The binder covers a largely helical surface on a Roadblock/LAMTOR2 domain-containing protein from Thermotogae, where hydrophobic side chains lie among charged and polar ones. Binding has not been measured: every structure and outcome here comes from computation.

Target sequence: MDKLNRDKLESIATKVESLGEDVGLLLRLADTNGRSYGSPLPAEIPELIIALAKSTRSRSSTTIGKDMVYALPVFIEGETLIVIIYGEVREDHSFRLIKHVLERSMV

Starting sequence of the 85-residue minibinder: SEAARLNMEAVKRVLKLVRIVKKLLEARGMDAESGRAIDELERILEARVAADKPVDPEELQRFVDELLKILRKNGHPSSDYPDDN

Folding the sequences together gives this model.
């Protein structure tokens, strides 16, 4: 069963990207298998950080050159999805808000 | 100074998130007490941005915690699942 079909996932991805634009972050949607939806990512995301985010149910991260890449697990409509945060950024308390805003706005 | 710039970006991000949450909760019929609380938080954060000075990470955490408290009190997922708070 896939409660989130492709059309719904693309709609969610659009909202994720819009939140990113509003708050000054590059946000992209992926699933726990690493498949991305919406606009392309700037680089290939290491499968390891997505797997770690899935297994630990916590944010995971790595670097690609000078950029940080965070894989942030979010729970939407009964499914775990991964929000990628990408760029020359550092994690701060606002990342907690991003998770909760997304989870509450997409029900 | 790079740290200060990143801090101010985070503060500005929290302010934008306050505004997003305000709109979200207004659409759902937010109670008056929560409305006053989120307006006060917006005012405080606007002052911090205008001051253009780094905010203590502990203070930023308290702003985030307060916004989450408002969000939890007034919003829960529309679903067949009970909200576990």
């Amino acid at each position: 069963m896939d409660k989130l079909n492709r059309d719904k996932l693309e709609s969610i991805a659009t909202k994720v990207e819009s939140l990113g634009e509003d708050v000054g972050l590059l946000l992209r949607l992926a699933d726990t298998n690493g498949r991305s939806y919406g606009s392309p990512l700037p680089a290939e995301i290491p499968e390891l950080i997505i797997a770690l985010a899935k297994s630990t149910r916590s944010r995971s991260s790595t670097t690609i050159g000078k950029d940080m890449v965070y894989a942030l697990p979010v729970f939407i409509e009964g499914e775990t999805l991964i929000v990628i945060i990408y760029g020359e950024v550092r994690e701060d308390h606002s990342f907690r808000l991003i998770k909760h805003v997304l989870e509450r706005s997409m029900v | 100074s790079e740290a200060a710039r990143l801090n101010m970006e985070a503060v500005k991000r929290v302010l934008k998130l306050v505004r997003i949450v305000k709109k979200l909760l207004e659409a759902r019929g937010m109670d008056a007490e929560s409305g006053r609380a989120i307006d006060e938080l917006e005012r405080i954060l606007e002052a911090r941005v205008a001051a253009d000075k780094p905010v203590d990470p502990e203070e930023l955490q308290r702003f985030v915690d307060e916004l989450l408290k408002i969000l939890r009190k007034n919003g829960h997922p529309s679903s067949d699942y009970p909200d576990d708070n």

The binder's first helix lies against target Val23, Ser94 and Leu97, and its third helix against target His93, Arg96, Leu97 and His100. Each mutant is compared with the parent sequence, the best design so far. Mutations are always in the binder.

## Mutant 1

After mutating leucine 67 to isoleucine and aspartate 83 to asparagine, the predicted affinity is lower. Ile67, in the third helix, still meets target Leu97, and loop position 83 has no lasting contact either way. Farther off, binder Arg13 loses its salt bridge to target Asp92 and its hydrogen bond to Ser94. Neither mutation can be singled out, and both are dropped.

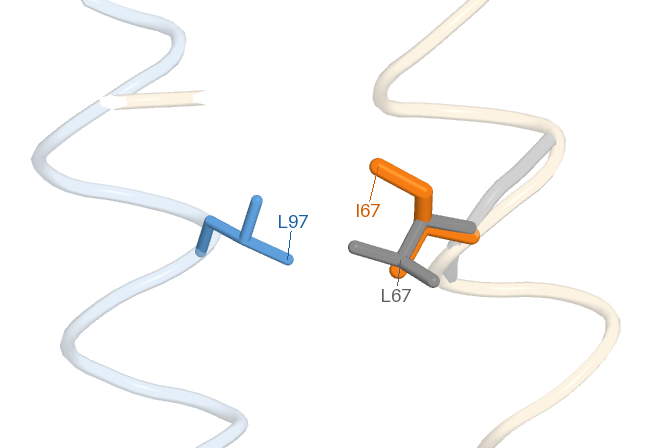
Leucine 67 to isoleucine beside target Leu97, with the old side chain gray, the new one orange and target residues blue. In every panel, a dashed line is a polar contact in that particular model; the description keeps to bonds found in a majority of the models.

## Mutant 2

Modeling suggests that changing leucine 71 to asparagine costs affinity. Both side chains only graze target His100 and Arg104 from the third helix, so direct contacts explain little, although binder Arg13 loses its hydrogen bond to target Ser94. A polar amide may suit this position less well than a hydrocarbon. Leucine stays.

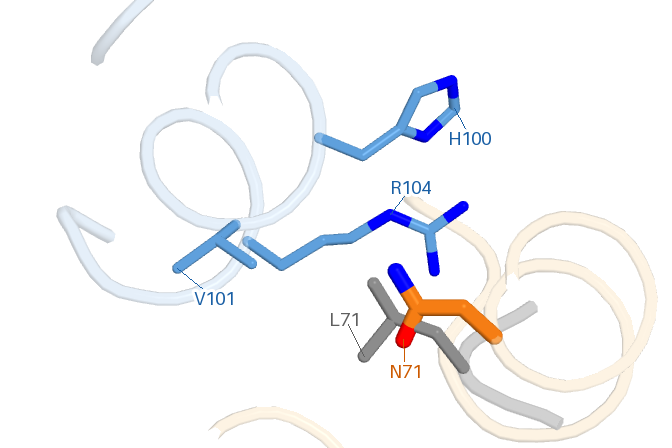
Leucine 71 to asparagine, with target His100, Val101 and Arg104.

## Mutant 3

The mutation of leucine 68 to isoleucine is classed as affinity-enhancing in the prediction. This third-helix residue keeps its contact with target His100 but trades Leu97 for Arg96, while binder Leu17 gains target Ile98. Isoleucine branches closer to the backbone, which may let the helices settle together better. This mutant becomes the parent sequence.

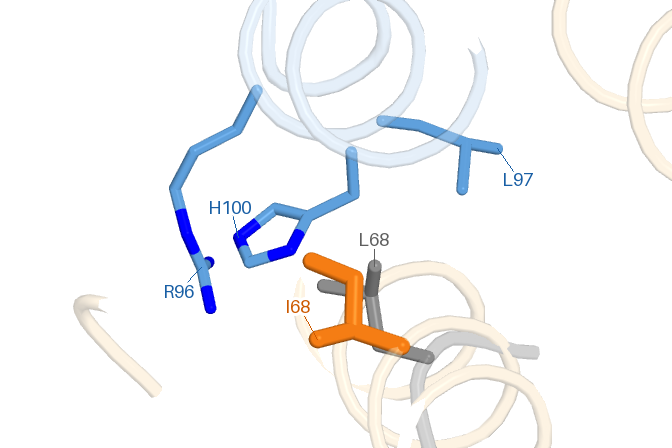
Leucine 68 to isoleucine, with target Arg96, Leu97 and His100.

## Mutant 4

With arginine 72 changed to glutamate, the computed affinity is about the same. Arg72, in the third helix, sits near the like-charged target Arg104. Glutamate removes that pairing, but only brushes target His100 and Arg104 and forms no salt bridge. The parent sequence is kept.

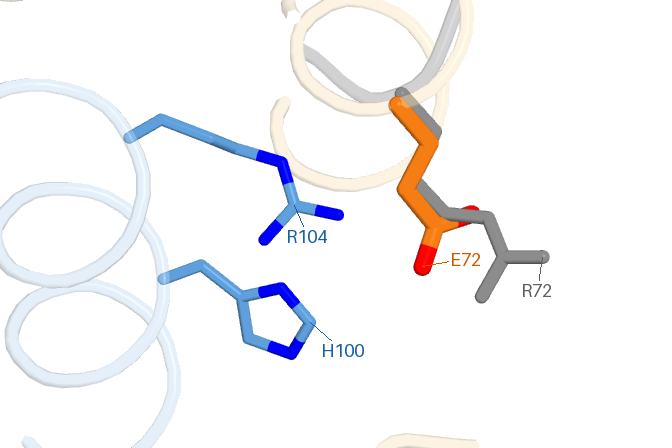
Arginine 72 to glutamate, with target His100 and Arg104.

## Mutant 5

On changing arginine 13 to isoleucine, the binder is predicted to lose much of its affinity. From the first helix, arginine lies along target Val23, Leu25 and Ser94, hydrogen-bonds to Ser94 and forms a salt bridge with Asp92. Isoleucine, shorter and uncharged, scarcely reaches Val23 and Ser94. The site seems to need both arginine's length and its charged tip, so Arg13 stays.

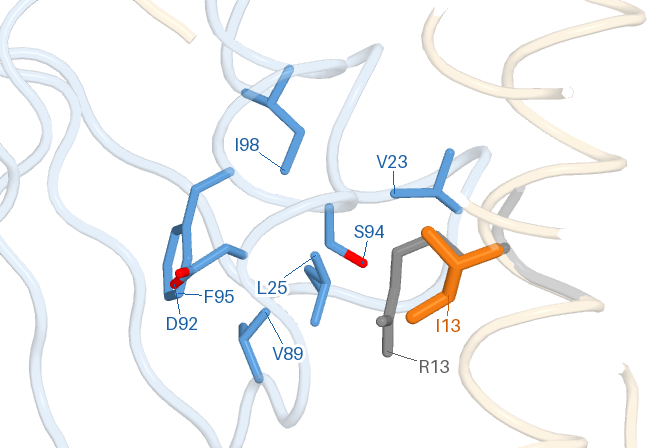
Arginine 13 to isoleucine, with target residues including Val23, Leu25, Asp92 and Ser94.

## Mutant 6

Tyrosine 81 to phenylalanine with aspartate 84 to glutamate is predicted to be affinity-neutral. Both lie in the binder's C-terminal loop. Tyr81 rests on target Phe75, whereas Phe81 has no persistent partner, nor does either residue at 84. The aromatic contact appears dispensable here. Neither mutation is adopted.

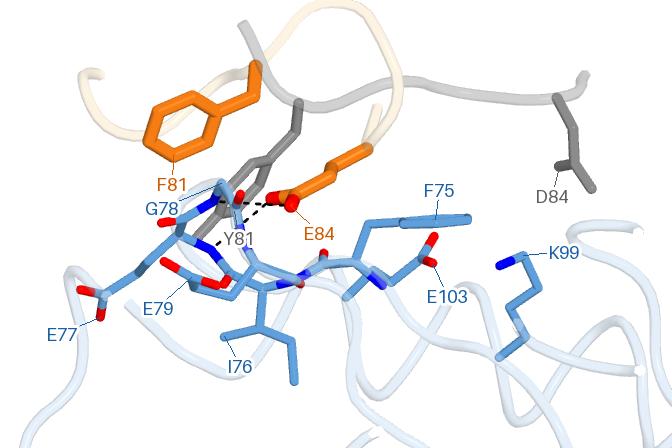
Tyrosine 81 to phenylalanine and aspartate 84 to glutamate, with target residues including Phe75, Glu77 and Lys99.

## Mutant 7

After mutating aspartate 84 to asparagine, the modeled affinity is essentially unchanged. Aspartate has no stable contact, and the neutral amide only skims target Thr56 and Arg57. Charge here seems to matter little, and the parent sequence stands.

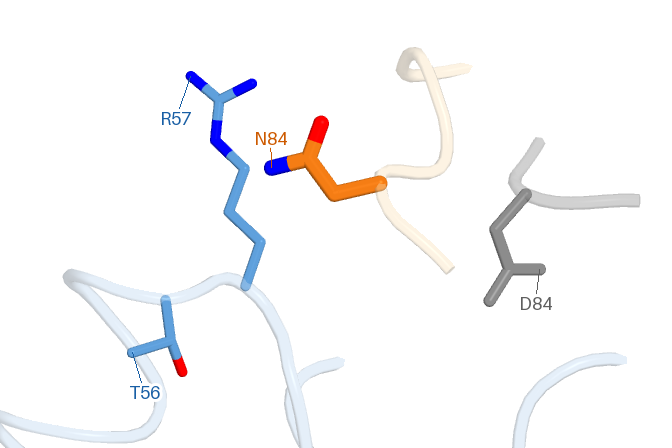
Aspartate 84 to asparagine near target Thr56 and Arg57, with the old binder laid onto the new pose.

## Mutant 8

Modeling suggests that aspartate 83 to tryptophan with aspartate 84 to glutamine sharply weakens binding. Asp83 lightly touches target His100, and neither new residue finds a steady partner. Binder Arg13 loses its bonds to target Asp92 and Ser94, pairing with Glu91 instead. Local contacts do not explain this distant rearrangement. Both mutations are discarded.

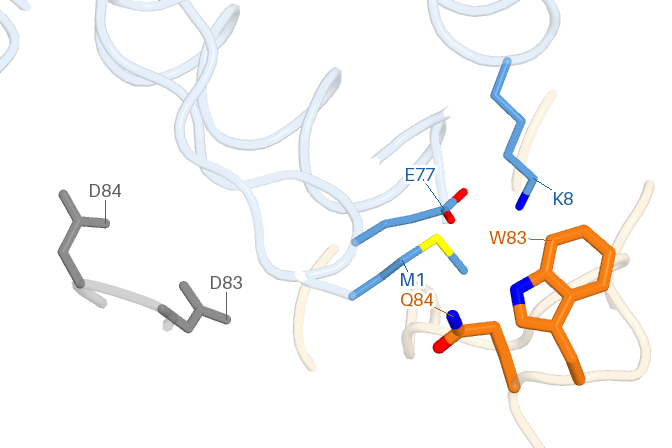
Aspartate 83 to tryptophan and aspartate 84 to glutamine, with target Met1, Lys8 and Glu77 and the old binder laid onto the new pose.

## Mutant 9

Aspartate 65 to asparagine with leucine 71 to alanine is predicted to be strongly affinity-reducing. On the third helix, position 65's salt bridge to target Arg96 becomes a hydrogen bond. Leu71, which in the current parent sequence rests against target His100 and Arg104, gives way to a methyl group that reaches only His100. The binder shifts, and its Arg13 parts from target Asp92. Lost charge and lost bulk may both contribute, and neither mutation is kept.

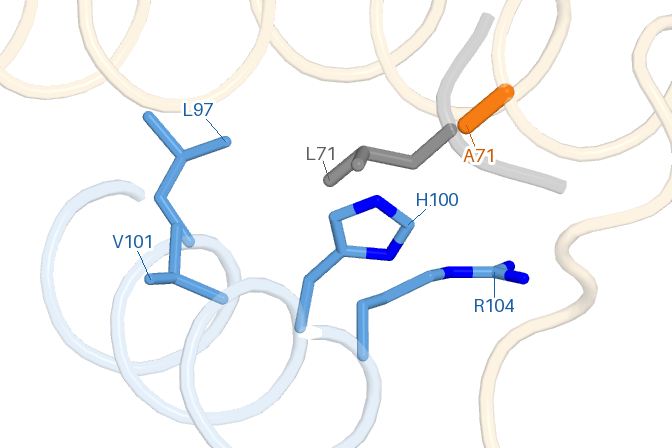
Leucine 71 to alanine, with target Leu97, His100, Val101 and Arg104.

## Mutant 10

With leucine 24 changed to methionine, the predicted affinity holds roughly steady. Either side chain leans from the first helix onto target Ser105, so a hydrophobic residue of similar size appears to do the same job. Leucine remains.

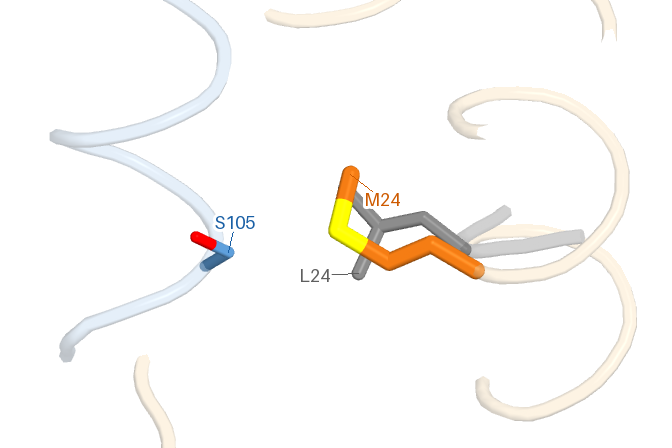
Leucine 24 to methionine beside target Ser105.

## Mutant 11

On changing proline 77 and aspartate 84 each to glutamine, the binder is expected to retain its affinity. Pro77 grazes target Arg104, whereas Gln77 lies against it and hydrogen-bonds to Glu103. Gln84 stays free, and binder Asn85 gains a hydrogen bond to target Ser58. Such loop bonds may barely repay the cost of displacing water. The parent sequence is unchanged.

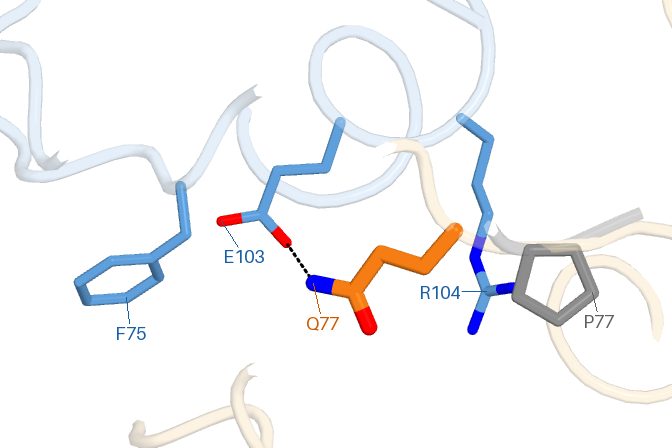
Proline 77 to glutamine, with target Phe75, Glu103 and Arg104.

## Mutant 12

Arginine 13 to serine with isoleucine 68 back to leucine is computed to be strongly affinity-reducing. The binder can no longer be placed reliably, so new contacts are unknown. Serine lacks the reach and charge that arginine brings to target Asp92, and Leu68 was compatible with the starting complex, so position 13 is the likelier cause. Both mutations are dropped.

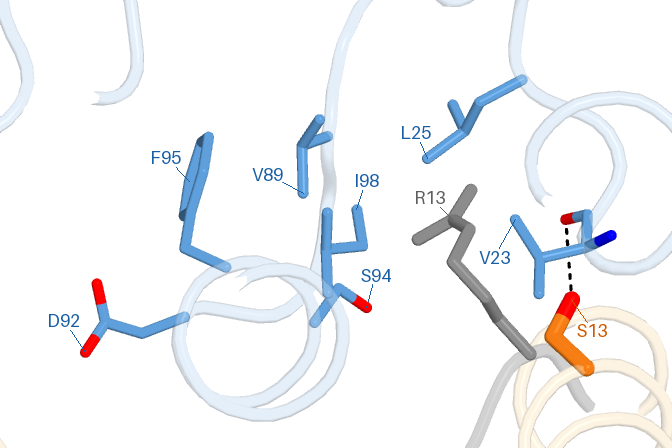
Arginine 13 to serine, with target residues including Val23, Leu25, Asp92 and Ser94.

## Mutant 13

After mutating valine 21 to isoleucine and leucine 71 to tryptophan, the predicted affinity is lower. Ile21, in the first helix, reaches target Val101 more fully than valine does. Trp71 also meets Val101 and keeps target Arg104, but gives up His100. Two larger side chains may crowd this spot, though their effects cannot be separated. Neither is retained.

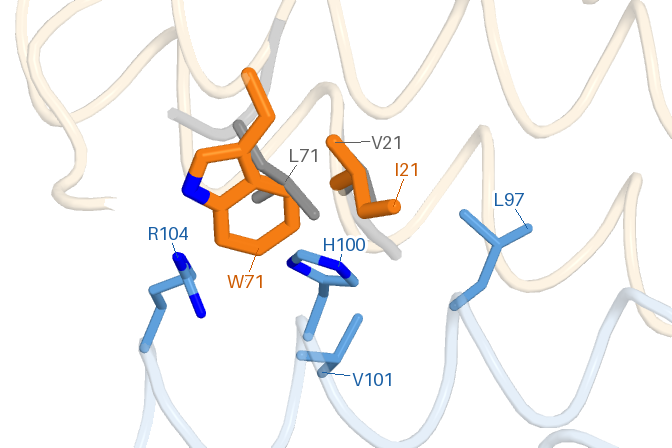
Leucine 71 to tryptophan and valine 21 to isoleucine, with target Leu97, His100, Val101 and Arg104.

## Mutant 14

Modeling suggests a large loss of affinity upon changing isoleucine 20 to threonine and leucine 71 to arginine. No trustworthy arrangement of the complex emerges. In the parent sequence, Ile20 of the first helix contacts target Leu19, and Leu71 contacts target His100 and Arg104. Both replacements are more polar, and Arg71 might also repel Arg104. The pair is discarded.

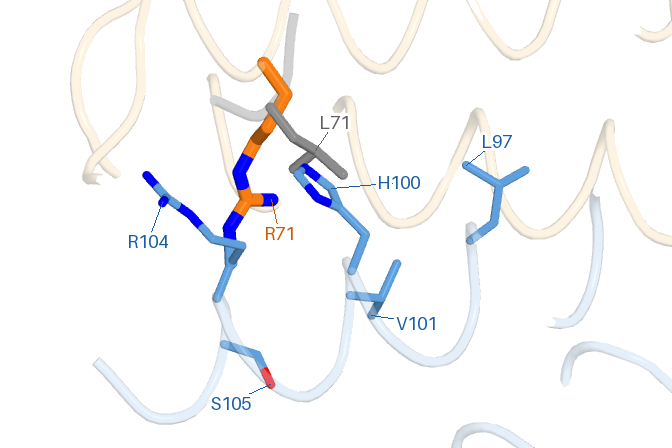
Leucine 71 to arginine, with target residues including His100, Val101 and Arg104.

## Mutant 15

Aspartate 84 to threonine is classed as affinity-neutral by prediction. Unlike the unpartnered aspartate, threonine nestles against target Arg57 and hydrogen-bonds to its backbone. Contacts made by a probably mobile tail seem to add little, and aspartate stays.

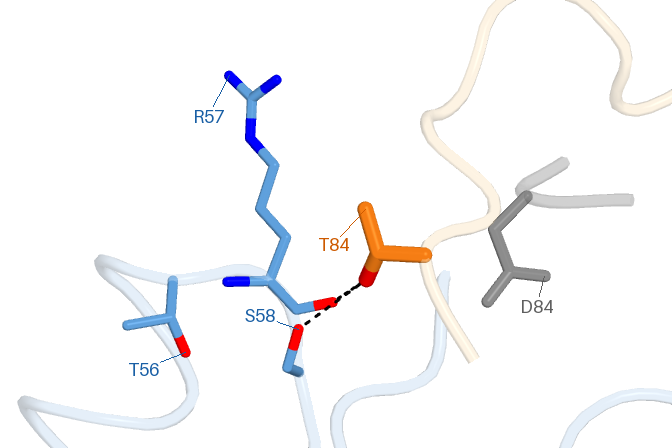
Aspartate 84 to threonine near target Thr56, Arg57 and Ser58, with the old binder laid onto the new pose.

## Mutant 16

After mutating proline 57 to glutamate and arginine 72 to lysine, the predicted affinity is higher. In the third helix, Glu57 hydrogen-bonds to target His93, which proline hardly touches, and binder Leu60 joins it there. Lys72 only brushes target His100 and Arg104, easing the close approach of like charges. Binder Arg13 swaps its hydrogen bond from target Ser94 to the Val23 backbone. Glutamate at 72 also eased that approach without benefit, which points toward Glu57, but neither mutation is tested alone. Both enter the parent sequence.

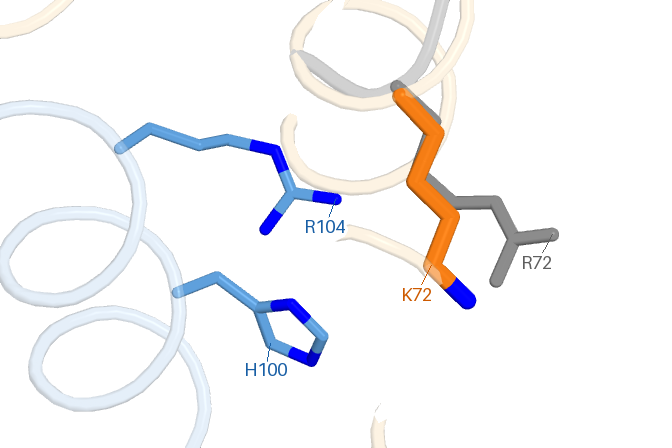
Arginine 72 to lysine, with target His100 and Arg104.

## Mutant 17

On changing valine 64 to aspartate, the binder loses affinity in the model. Valine sits against target His93 from the third helix. Aspartate hydrogen-bonds to that histidine and touches target Leu97, but binder Glu57 loses its own bond to His93. The new bond apparently just replaces the old, while putting a charge against a hydrophobic side chain. Valine is kept.

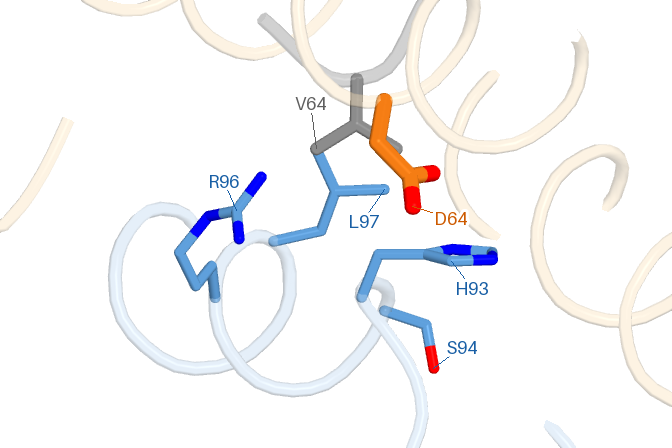
Valine 64 to aspartate, with target His93, Ser94, Arg96 and Leu97.

## Mutant 18

Histidine 76 to lysine is predicted to be affinity-neutral. This loop residue keeps its contact with target Val107 and adds hydrogen bonds involving the backbone at target Arg104 and Val107. Binder Arg28 meanwhile loses its bond to the Arg104 backbone, so gains and losses may cancel. Histidine remains.

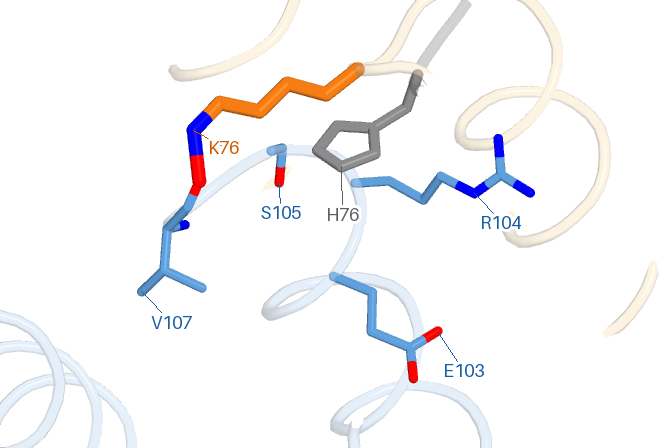
Histidine 76 to lysine, with target Glu103, Arg104, Ser105 and Val107.

## Mutant 19

With lysine 16 changed to phenylalanine, the predicted affinity is much lower. Lysine contacts target Val23 from the first helix, and the ring covers both Val23 and Asp22. Nearby, binder Arg13 leaves target Asp92 and Ser94 and pairs with Glu91, while binder Ala10 also loses Asp92. The rigid ring may push this helix out of position. Lysine stays.

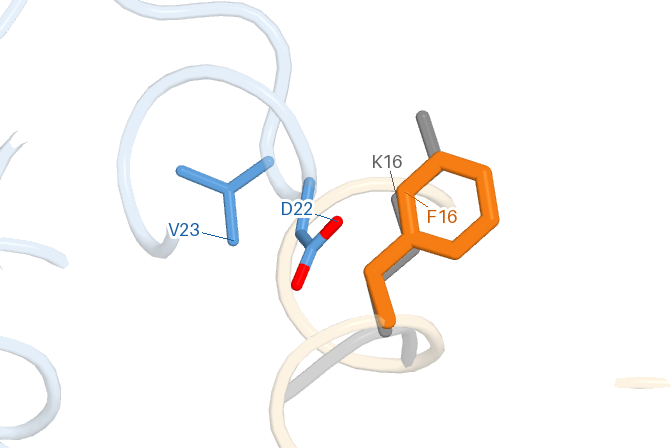
Lysine 16 to phenylalanine, with target Asp22 and Val23.

## What the target asks of a binder

The best design overall is mutant 16, predicted to bind more tightly than the start and with a confidently modeled interface. It carries proline 57 to glutamate, leucine 68 to isoleucine and arginine 72 to lysine.

Final sequence: SEAARLNMEAVKRVLKLVRIVKKLLEARGMDAESGRAIDELERILEARVAADKPVDEEELQRFVDELIKILKKNGHPSSDYPDDN

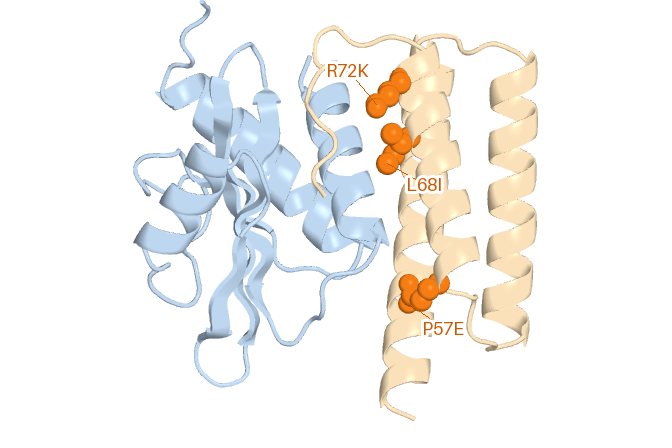
The final complex, with the target pale blue, the binder pale orange and the side chains that differ from the start as orange spheres.

On the binder's first helix, the predictions favor arginine at 13, long enough to cross target Val23 and Leu25 and pair with Asp92. That salt bridge disappears in several mutants predicted to bind more weakly, even when the mutations are distant. Beside it, flexible lysine is preferred to phenylalanine at 16, and Leu17 covers target Val23, Leu97 and Ile98.

On the third helix, they favor medium-sized aliphatic side chains: valine at 64 against target His93, isoleucine at 68 against Arg96 and His100, and leucine at 71 against His100, Val101 and Arg104. Binder Glu57 and Asp65 supply acidic partners for target His93 and Arg96, though neither is tested alone.

Binder positions 24, 72, 76, 77, 81 and 84 tolerate the substitutions tried, and extra loop contacts bring no clear predicted gain. The predictions argue against shortening Arg13, adding a ring at 16 or placing a charge at 64. They also caution against replacing Leu71 or Asp83, though most of that evidence comes from paired mutations.